The target was an HTH merR-type domain-containing protein from Bacillales.

Target sequence, possibly a single domain: MKIGELSRETGASIRSIRHYEKQKLITAIRMENGYREFNESDIERIKTIQNYLTLGLTTLEIKQVLDCQLQYGDAETDENCETEMQGQYEEKLDEIKGKINALTDLQNRLEIQINKNERKS

Starting minibinder: MSPEELLERVIETVETARILIEEYEEKKRNGGSPADYHVIFFQLLAVARAEDEDMKELARVLDQ

Predicted starting complex, target first:
């Protein structure tokens, strides 16, 4: 399909689709006459990119996930990548757990400060 | 932002983080693949950023 149809099917602007291509998040097939063509899997890939952007990921982070998740046929790369992704999940989880304790302590201090200010009303 | 609004935001951040941790550990116990975790991973990234912003605002407000 051409870029115009891909834009309609995904809701992404043509400028956004070209930006994703420039960032190597999607790859057009270059025909011998210079036209770009996209396949059906590019529809779902762009919808996935849009969801990731809504969740606040950067295009670099999106590229890292997509390169790991969507490289079929590179079995050695895919298997190692999945193991490293699990390690990244565990490391991030540990970071979040540690910060919960710190935030809870600071939350309690903020509650005390608010209660002092309410006494003055 | 007001101290009361910050308090509500911090409470929500902590609650969201606890929910995501439970969801991750449940999927891990059930033998899910990394692909099954991608949505949770995005939510973990968003929560980690929210935790960092909460820590920064709390430091500013509590120091003053």
């Amino acid at each position: 399909m051409k870029i115009g149809e891909l834009s309609r099917e995904t809701g992404a602007s043509i400028r956004s689709i070209r930006h994703y291509e420039k960032q190597k998040l999607i790859t057009a097939i270059r025909m011998e006459n210079g036209y770009r063509e996209f396949n059906e899997s590019d529809i779902e890939r762009i919808k996935t990119i849009q969801n990731y952007l809504t969740l606040g990921l950067t295009t670099l982070e999106i590229k890292q996930v997509l390169d790991c998740q969507l490289q079929y046929g590179d079995a050695e790369t895919d298997e190692n990548c999945e193991t490293e992704m699990q390690g990244q999940y565990e490391e991030k989880l540990d970071e979040i757990k540690g910060k919960i304790n710190a935030l809870t302590d600071l939350q309690n201090r903020l509650e005390i400060q608010i209660n002092k200010n309410e006494r003055k009303s | 932002m007001s101290p009361e609004e910050l308090l509500e935001r911090v409470i929500e951040t902590v609650e969201t983080a606890r929910i995501l941790i439970e969801e991750y550990e449940e999927k891990k116990r059930n033998g899910g693949s990394p692909a099954d975790y991608h949505v949770i991973f995005f939510q973990l990234l968003a929560v980690a950023r929210a935790e960092d912003e909460d820590m920064k605002e709390l430091a500013r407000v509590l120091d003053q």

All structures and binding outcomes described here were predicted by computation, and none was measured in a laboratory.

## Trial 1

With serine in place of the binder's Glu25, leucine in place of His38 and aspartate in place of Arg49, predicted binding appeared enhanced. Histidine had touched target Met85 and Tyr89; leucine kept both and also reached Gln64, Val65 and Cys68. Covering this largely nonpolar patch may have outweighed the salt bridges to target Lys97 and Glu61 that the other mutations removed. All three were carried forward into the running best.

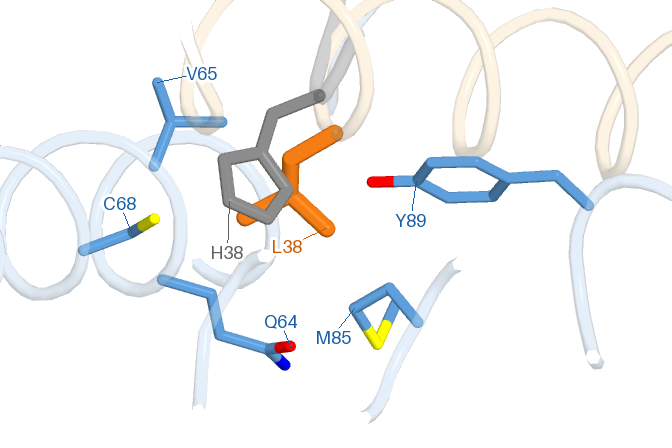
Leucine (orange) in place of His38 (gray), with target Gln64, Val65, Cys68, Met85 and Tyr89 (blue) and the old binder overlaid on the new pose. In every panel, a dashed line is a polar contact in that particular model; a bond that most other predictions lack is treated as absent in the text.

## Trial 2

For leucine in place of Tyr37, glutamate in place of Phe42 and valine in place of Ala48, the call was that predicted binding fell sharply. No reliable complex emerged. Binder Phe42 had rested against target Leu57, Glu61, Gln64 and Val65, so glutamate plausibly removed hydrophobic packing while bringing like charges together.

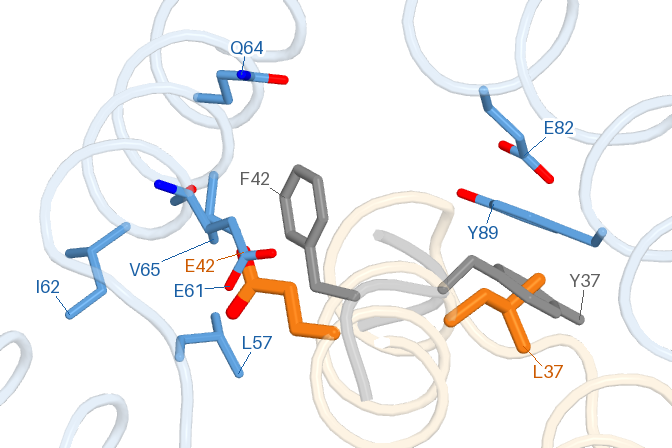
Glutamate in place of Phe42 and leucine in place of Tyr37, overlaid on the earlier pose near target Leu57, Glu61, Val65 and Tyr89.

## Trial 3

Lysine in place of Leu6, tyrosine in place of Phe41 and isoleucine in place of Leu58 amounted to a large downgrade in predicted binding. Lysine lost leucine's contact with target Leu110, and binder Pro3 and Glu4 left target Ile114, suggesting that the start of the first helix had loosened. Tyrosine kept target Tyr89 but traded Met85 and Gln88 for Lys92, while isoleucine retained the old partners.

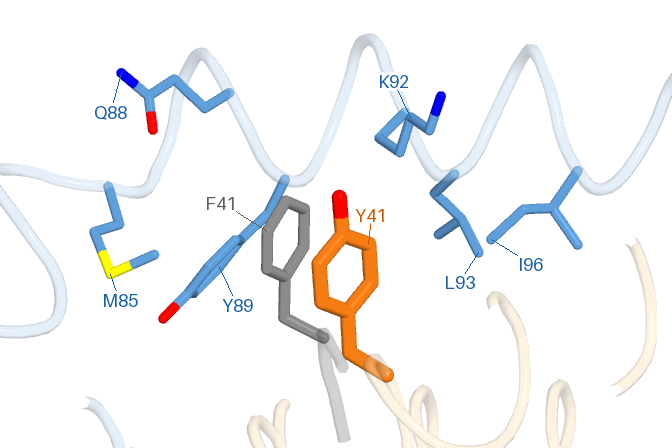
Tyrosine in place of Phe41, near target Met85, Gln88, Tyr89 and Lys92.

## Trial 4

In the presence of tryptophan in place of Tyr24, tyrosine in place of Lys28, aspartate in place of Leu44 and arginine in place of Leu62, modelled binding appeared greatly diminished. The binder could not be placed with confidence. Its Tyr24 and Lys28 had both bonded to target Glu90, and the leucines had covered target Ile96, Leu106 and Leu110, nonpolar surfaces probably ill suited to charged replacements.

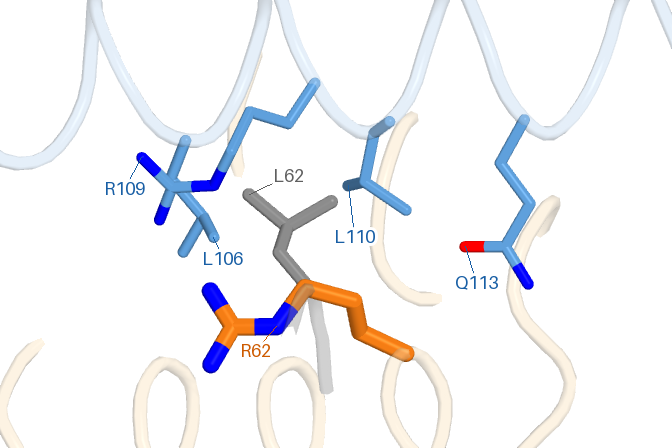
Arginine in place of Leu62, near target Leu106, Arg109, Leu110 and Gln113.

## Trial 5

The call for leucine in place of Pro3, glutamine in place of Phe41 and tryptophan in place of Asp52 was that computed binding was far down. Leucine added target Leu110, but glutamine gave up target Met85 and Gln88, and tryptophan merely leaned on target Lys99, where aspartate had formed a salt bridge. Binder Tyr24 also lost its hydrogen bond to target Glu90, so missing polar pairings may have contributed.

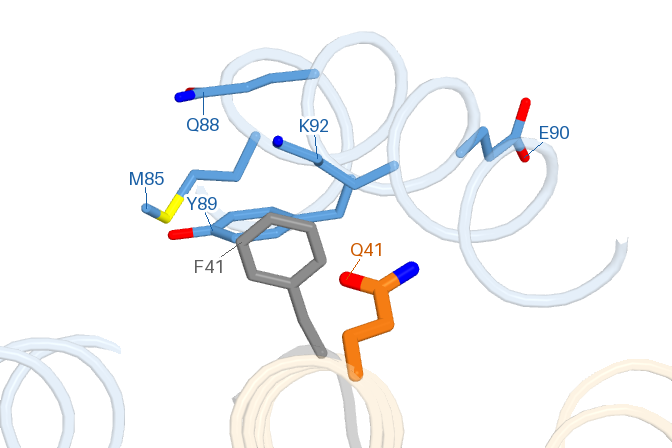
Glutamine in place of Phe41, near target Met85, Gln88 and Tyr89.

## Trial 6

Isoleucine in place of Leu7, alanine in place of Val14 and arginine in place of Ala17 made for a severe downgrade in expected binding. Position 7 lost target Gln107, Leu110, Glu111 and Ile114, position 14 lost target Leu103, and the binder shifted. Arginine was perhaps too bulky for the spot where alanine had sat against target Ile100.

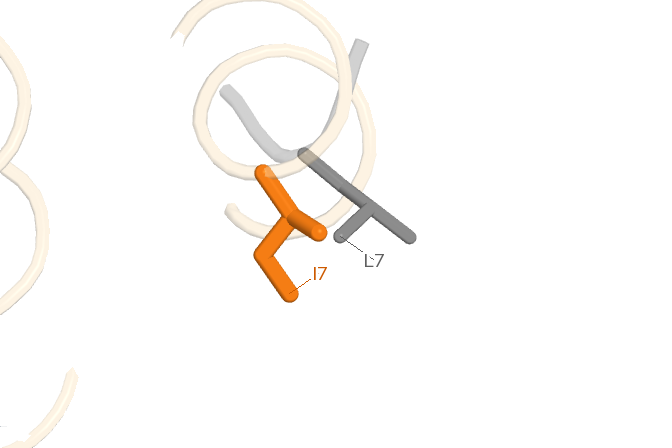
Isoleucine in place of Leu7, with the old binder overlaid on the new pose and no target residue near enough to draw.

## Trial 7

With threonine in place of Val39, aspartate in place of Phe41, arginine in place of Glu51 and asparagine in place of Leu58, predicted binding appeared much weaker. There was no trustworthy pose to inspect. Polar groups had replaced side chains lying on target Leu57, Met85 and Leu106, among others, and arginine may have been repelled by target Lys99.

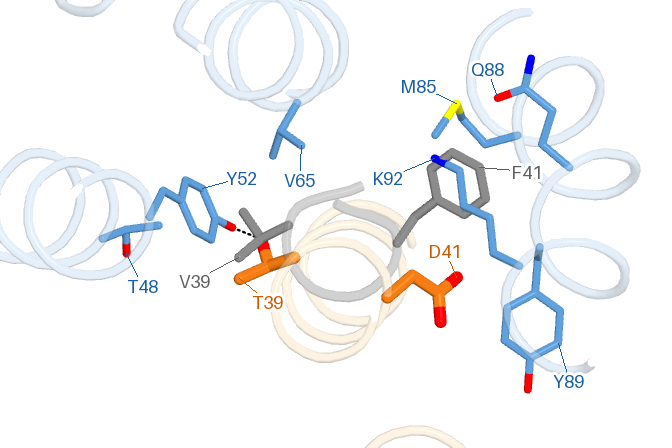
Threonine in place of Val39 and aspartate in place of Phe41, near target Tyr52, Val65, Met85 and Tyr89.

## Trial 8

For glutamate in place of Ala35, histidine in place of Phe41, phenylalanine in place of Leu45 and isoleucine in place of Leu62, the call was a steep drop in predicted binding. Glutamate gained a hydrogen bond to target Gln69, histidine lost target Gln88, and phenylalanine stayed on target Lys92. Isoleucine held target Leu106 but no longer Arg109 or Leu110, hinting that shape mattered there as well as hydrophobicity.

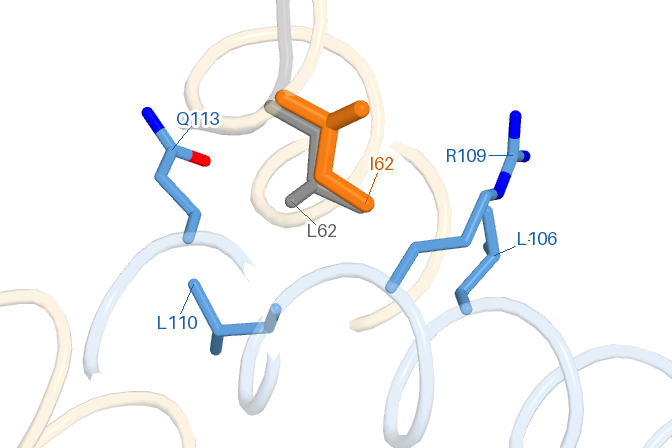
Isoleucine in place of Leu62, near target Leu106, Arg109 and Leu110.

## Trial 9

Aspartate in place of Ile11, glycine in place of Phe41, glutamine in place of Glu51 and methionine in place of Val61 amounted to an upgrade in predicted binding. Aspartate hydrogen-bonded to target Gln107, which isoleucine had only grazed. Glutamine kept glutamate's packing and bonded to the backbone of target Ile96, its amide offering a donor that a carboxylate lacks. Methionine settled on target Leu110, scarcely reached by valine, and its backbone bonded to target Gln113.

Glycine gave up most of the packing at position 41, so the ring was apparently dispensable in this combination. No mutation could be credited alone, and all four joined the running best.

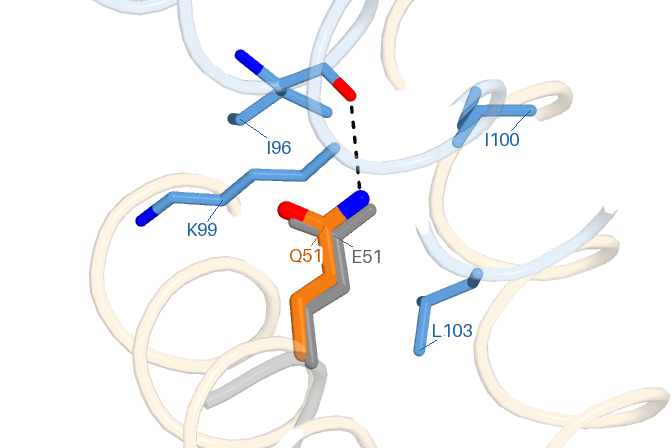
Glutamine in place of Glu51, near target Ile96, Lys99, Ile100 and Leu103.

## Trial 10

With tyrosine in place of Leu7, glutamate in place of Asp11, phenylalanine in place of Val39 and valine in place of Leu62, modelled binding appeared greatly diminished. Tyrosine lost target Leu110 and valine lost target Leu106. Glutamate, perhaps too long, dropped the hydrogen bond to target Gln107, while phenylalanine exchanged target Tyr52, Leu57 and Val65 for Leu55.

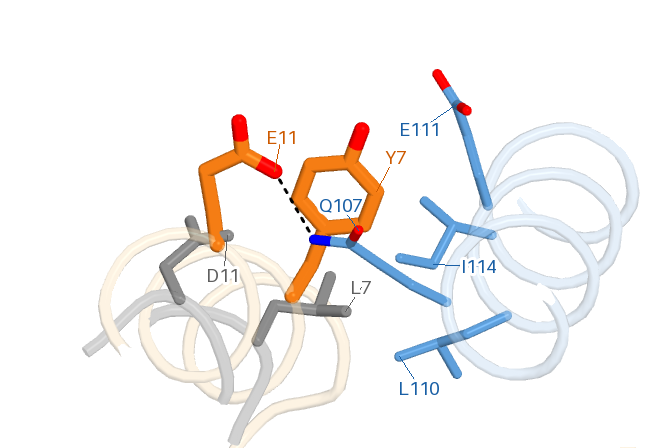
Tyrosine in place of Leu7 and glutamate in place of Asp11, near target Gln107, Leu110 and Glu111.

## Trial 11

The call for isoleucine in place of Glu4, glutamate in place of Leu7, alanine in place of Leu45 and aspartate in place of Val47 was that expected binding was far down. Isoleucine removed a like-charge pairing with target Glu118, but the new glutamate created another with target Glu111 and left Leu110. Positions 45 and 47 came away from target Glu84, Met85 and Ile96, probably leaving nonpolar surface uncovered.

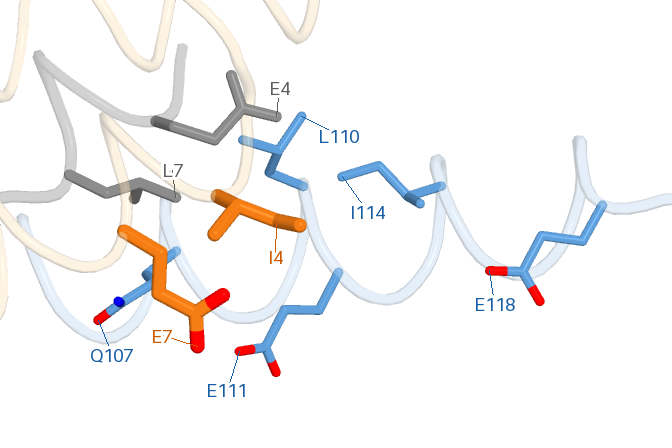
Glutamate in place of Leu7 and isoleucine in place of Glu4, near target Gln107, Leu110, Glu111 and Glu118.

## Trial 12

Arginine in place of Tyr24, proline in place of Leu38 and methionine in place of Gln43 were a large downgrade to computed binding. Arginine formed a salt bridge with target Glu90 but lacked the ring's packing against Tyr89 and Leu93. Proline, which can distort a helix, kept only target Cys68. Methionine's firmer contact with target Leu55 evidently did not compensate.

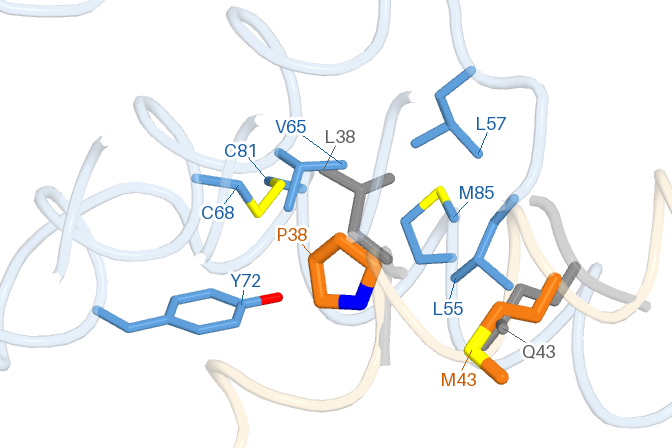
Proline in place of Leu38 and methionine in place of Gln43, near target Leu55, Leu57, Val65 and Cys68.

## Trial 13

In the presence of valine in place of Ser33, lysine in place of Asp54 and valine in place of Leu62, predicted binding appeared much reduced. The serine and aspartate had only brushed the target. The shorter side chain at position 62 again lost target Leu106, making it a likely contributor, although binder Leu38 also slipped off target Gln64 and Thr83.

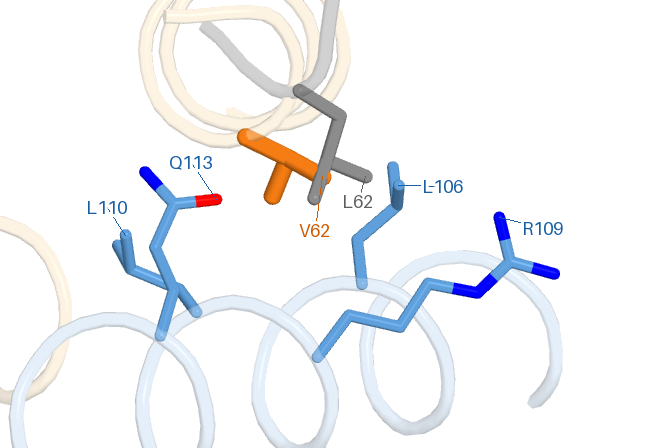
Valine in place of Leu62, near target Leu106, Arg109 and Leu110.

## Trial 14

For isoleucine in place of Val10, tryptophan in place of Tyr37, isoleucine in place of Leu44 and proline in place of the binder's Gln64, the call was that predicted binding stayed about flat. Position 44 added target Met85 and Lys92, and tryptophan lay against target Tyr89. Losses elsewhere, including binder Val14 on target Leu103, may have offset these gains. The mutations were not kept.

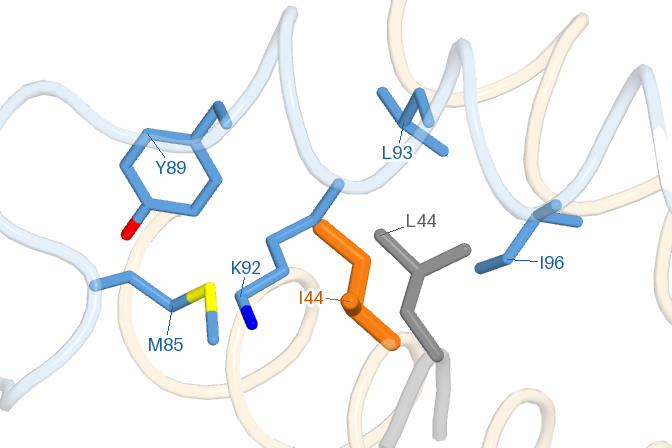
Isoleucine in place of Leu44, near target Met85, Tyr89, Lys92, Leu93 and Ile96.

## Trial 15

Asparagine in place of Asp11, leucine in place of Ala35 and histidine in place of Ala48 made for a major downgrade in modelled binding. Asparagine preserved the bond to target Gln107, leucine traded target Cys68 for Val65, and histidine added hydrogen bonds to target Glu95 and Lys99. Binder Tyr24 and Leu38 lost some packing, but the contacts did not explain so large a drop.

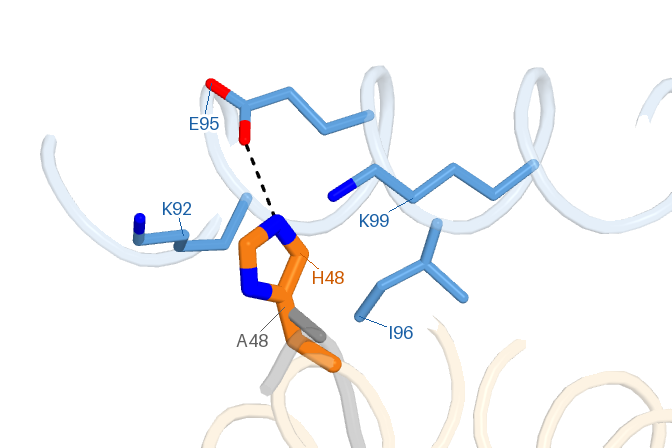
Histidine in place of Ala48, near target Lys92, Glu95, Ile96 and Lys99.

## Trial 16

With isoleucine in place of Val14, tyrosine in place of Met55 and phenylalanine in place of Leu58, expected binding appeared diminished. Isoleucine only skimmed target Leu103, where valine had packed. Tyrosine added target Ala102, and phenylalanine spread from target Leu106 to Leu103, Gln107 and Leu110. Despite touching more, the larger side chains may have fitted less well.

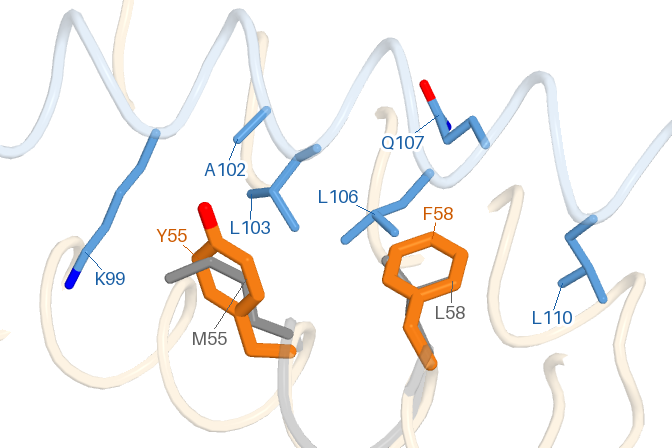
Tyrosine in place of Met55 and phenylalanine in place of Leu58, near target Ala102, Leu103, Leu106 and Leu110.

## Trial 17

The call for alanine in place of Gly41, glutamate in place of Leu44 and methionine in place of Leu45 was that computed binding was down. Alanine sat more firmly on target Tyr89, but methionine lost target Glu84 and Met85. Glutamate left target Leu93 and put a charge beside Ile96, probably a cost even with target Lys92 nearby.

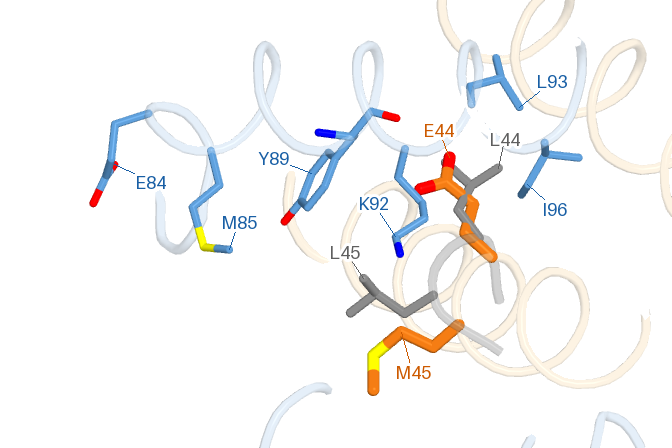
Glutamate in place of Leu44 and methionine in place of Leu45, near target Met85, Tyr89, Leu93 and Ile96.

## Trial 18

Lysine in place of Leu7, serine in place of Ala35 and alanine in place of Leu58 amounted to a downgrade in predicted binding. Lysine kept target Leu110 and formed a salt bridge with Glu111, but the backbone hydrogen bond to target Gln107 disappeared. Serine and alanine retained the old partners, though alanine presumably covered less of target Leu106.

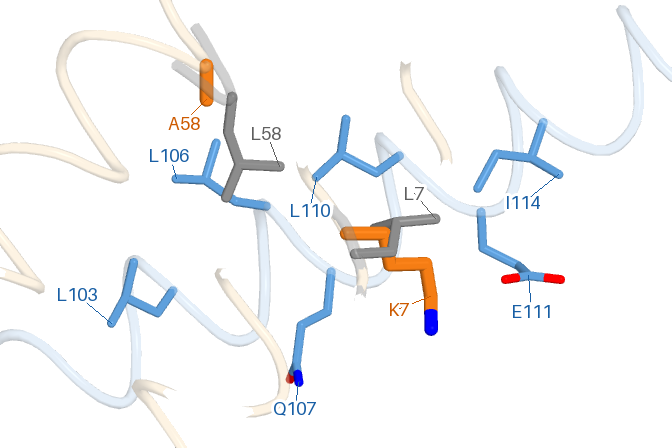
Lysine in place of Leu7 and alanine in place of Leu58, near target Leu106, Gln107, Leu110 and Glu111.

## Trial 19

With alanine in place of Val10, proline in place of Leu38, isoleucine in place of Met55 and glutamate in place of Arg60, modelled binding appeared weaker. Alanine lost target Leu103, and proline left the patch around target Val65 for Tyr52 and Gln69, suggesting a rearrangement where the binder's second helix began. Position 55 kept its partners, and position 60 stayed off the interface.

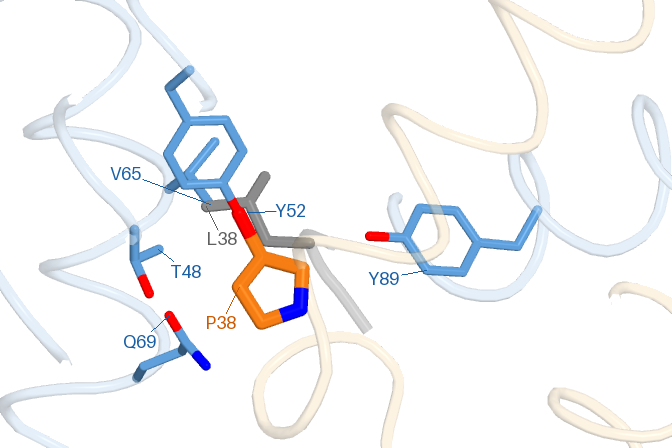
Proline in place of Leu38, near target Tyr52, Val65 and Gln69, with the old binder overlaid on the new pose.

## The design and its target

The overall best came from trial 9 and included the mutations of trial 1. It had a confidently modelled interface and was predicted to bind far better than the starting design.

Final sequence: MSPEELLERVDETVETARILIEEYSEKKRNGGSPADYLVIGFQLLAVADAQDEDMKELARMLDQ

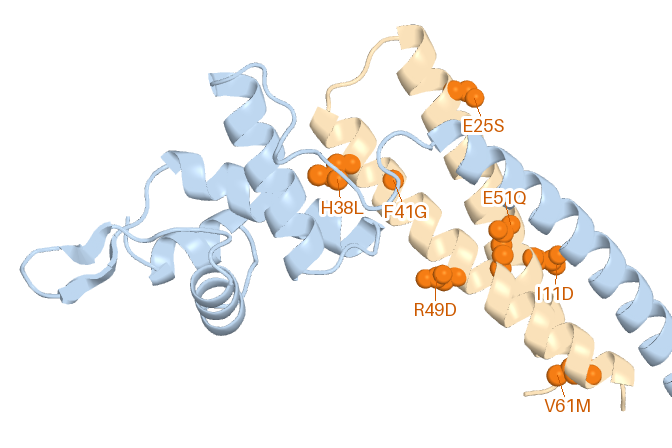
The final complex, with the target pale blue, the binder pale orange and side chains that differ from the start as orange spheres.

Because mutations always came in groups, preferences at single positions were inferred. The predictions favored closely fitting nonpolar side chains along the target helix from Tyr89 to Ile114: binder Leu7, Val10, Val14, Met55, Leu58, Met61 and Leu62, with leucine or isoleucine at position 44. Binder Leu38, Val39 and Phe42 covered a second patch around target Val65. The favored polar pairings were binder Asp11 with target Gln107, binder Tyr24 and Lys28 with target Glu90, binder Gln51 with the backbone of target Ile96, and binder Asp52 with target Lys99.

The predictions disfavored combinations that put charges at the binder's nonpolar contact positions, proline at 38, or bulkier residues at 17, 39, 48, 55 or 58. Every variant that replaced binder Leu7, Leu45, Leu58 or Leu62 was predicted to bind worse, even when the replacement was also hydrophobic.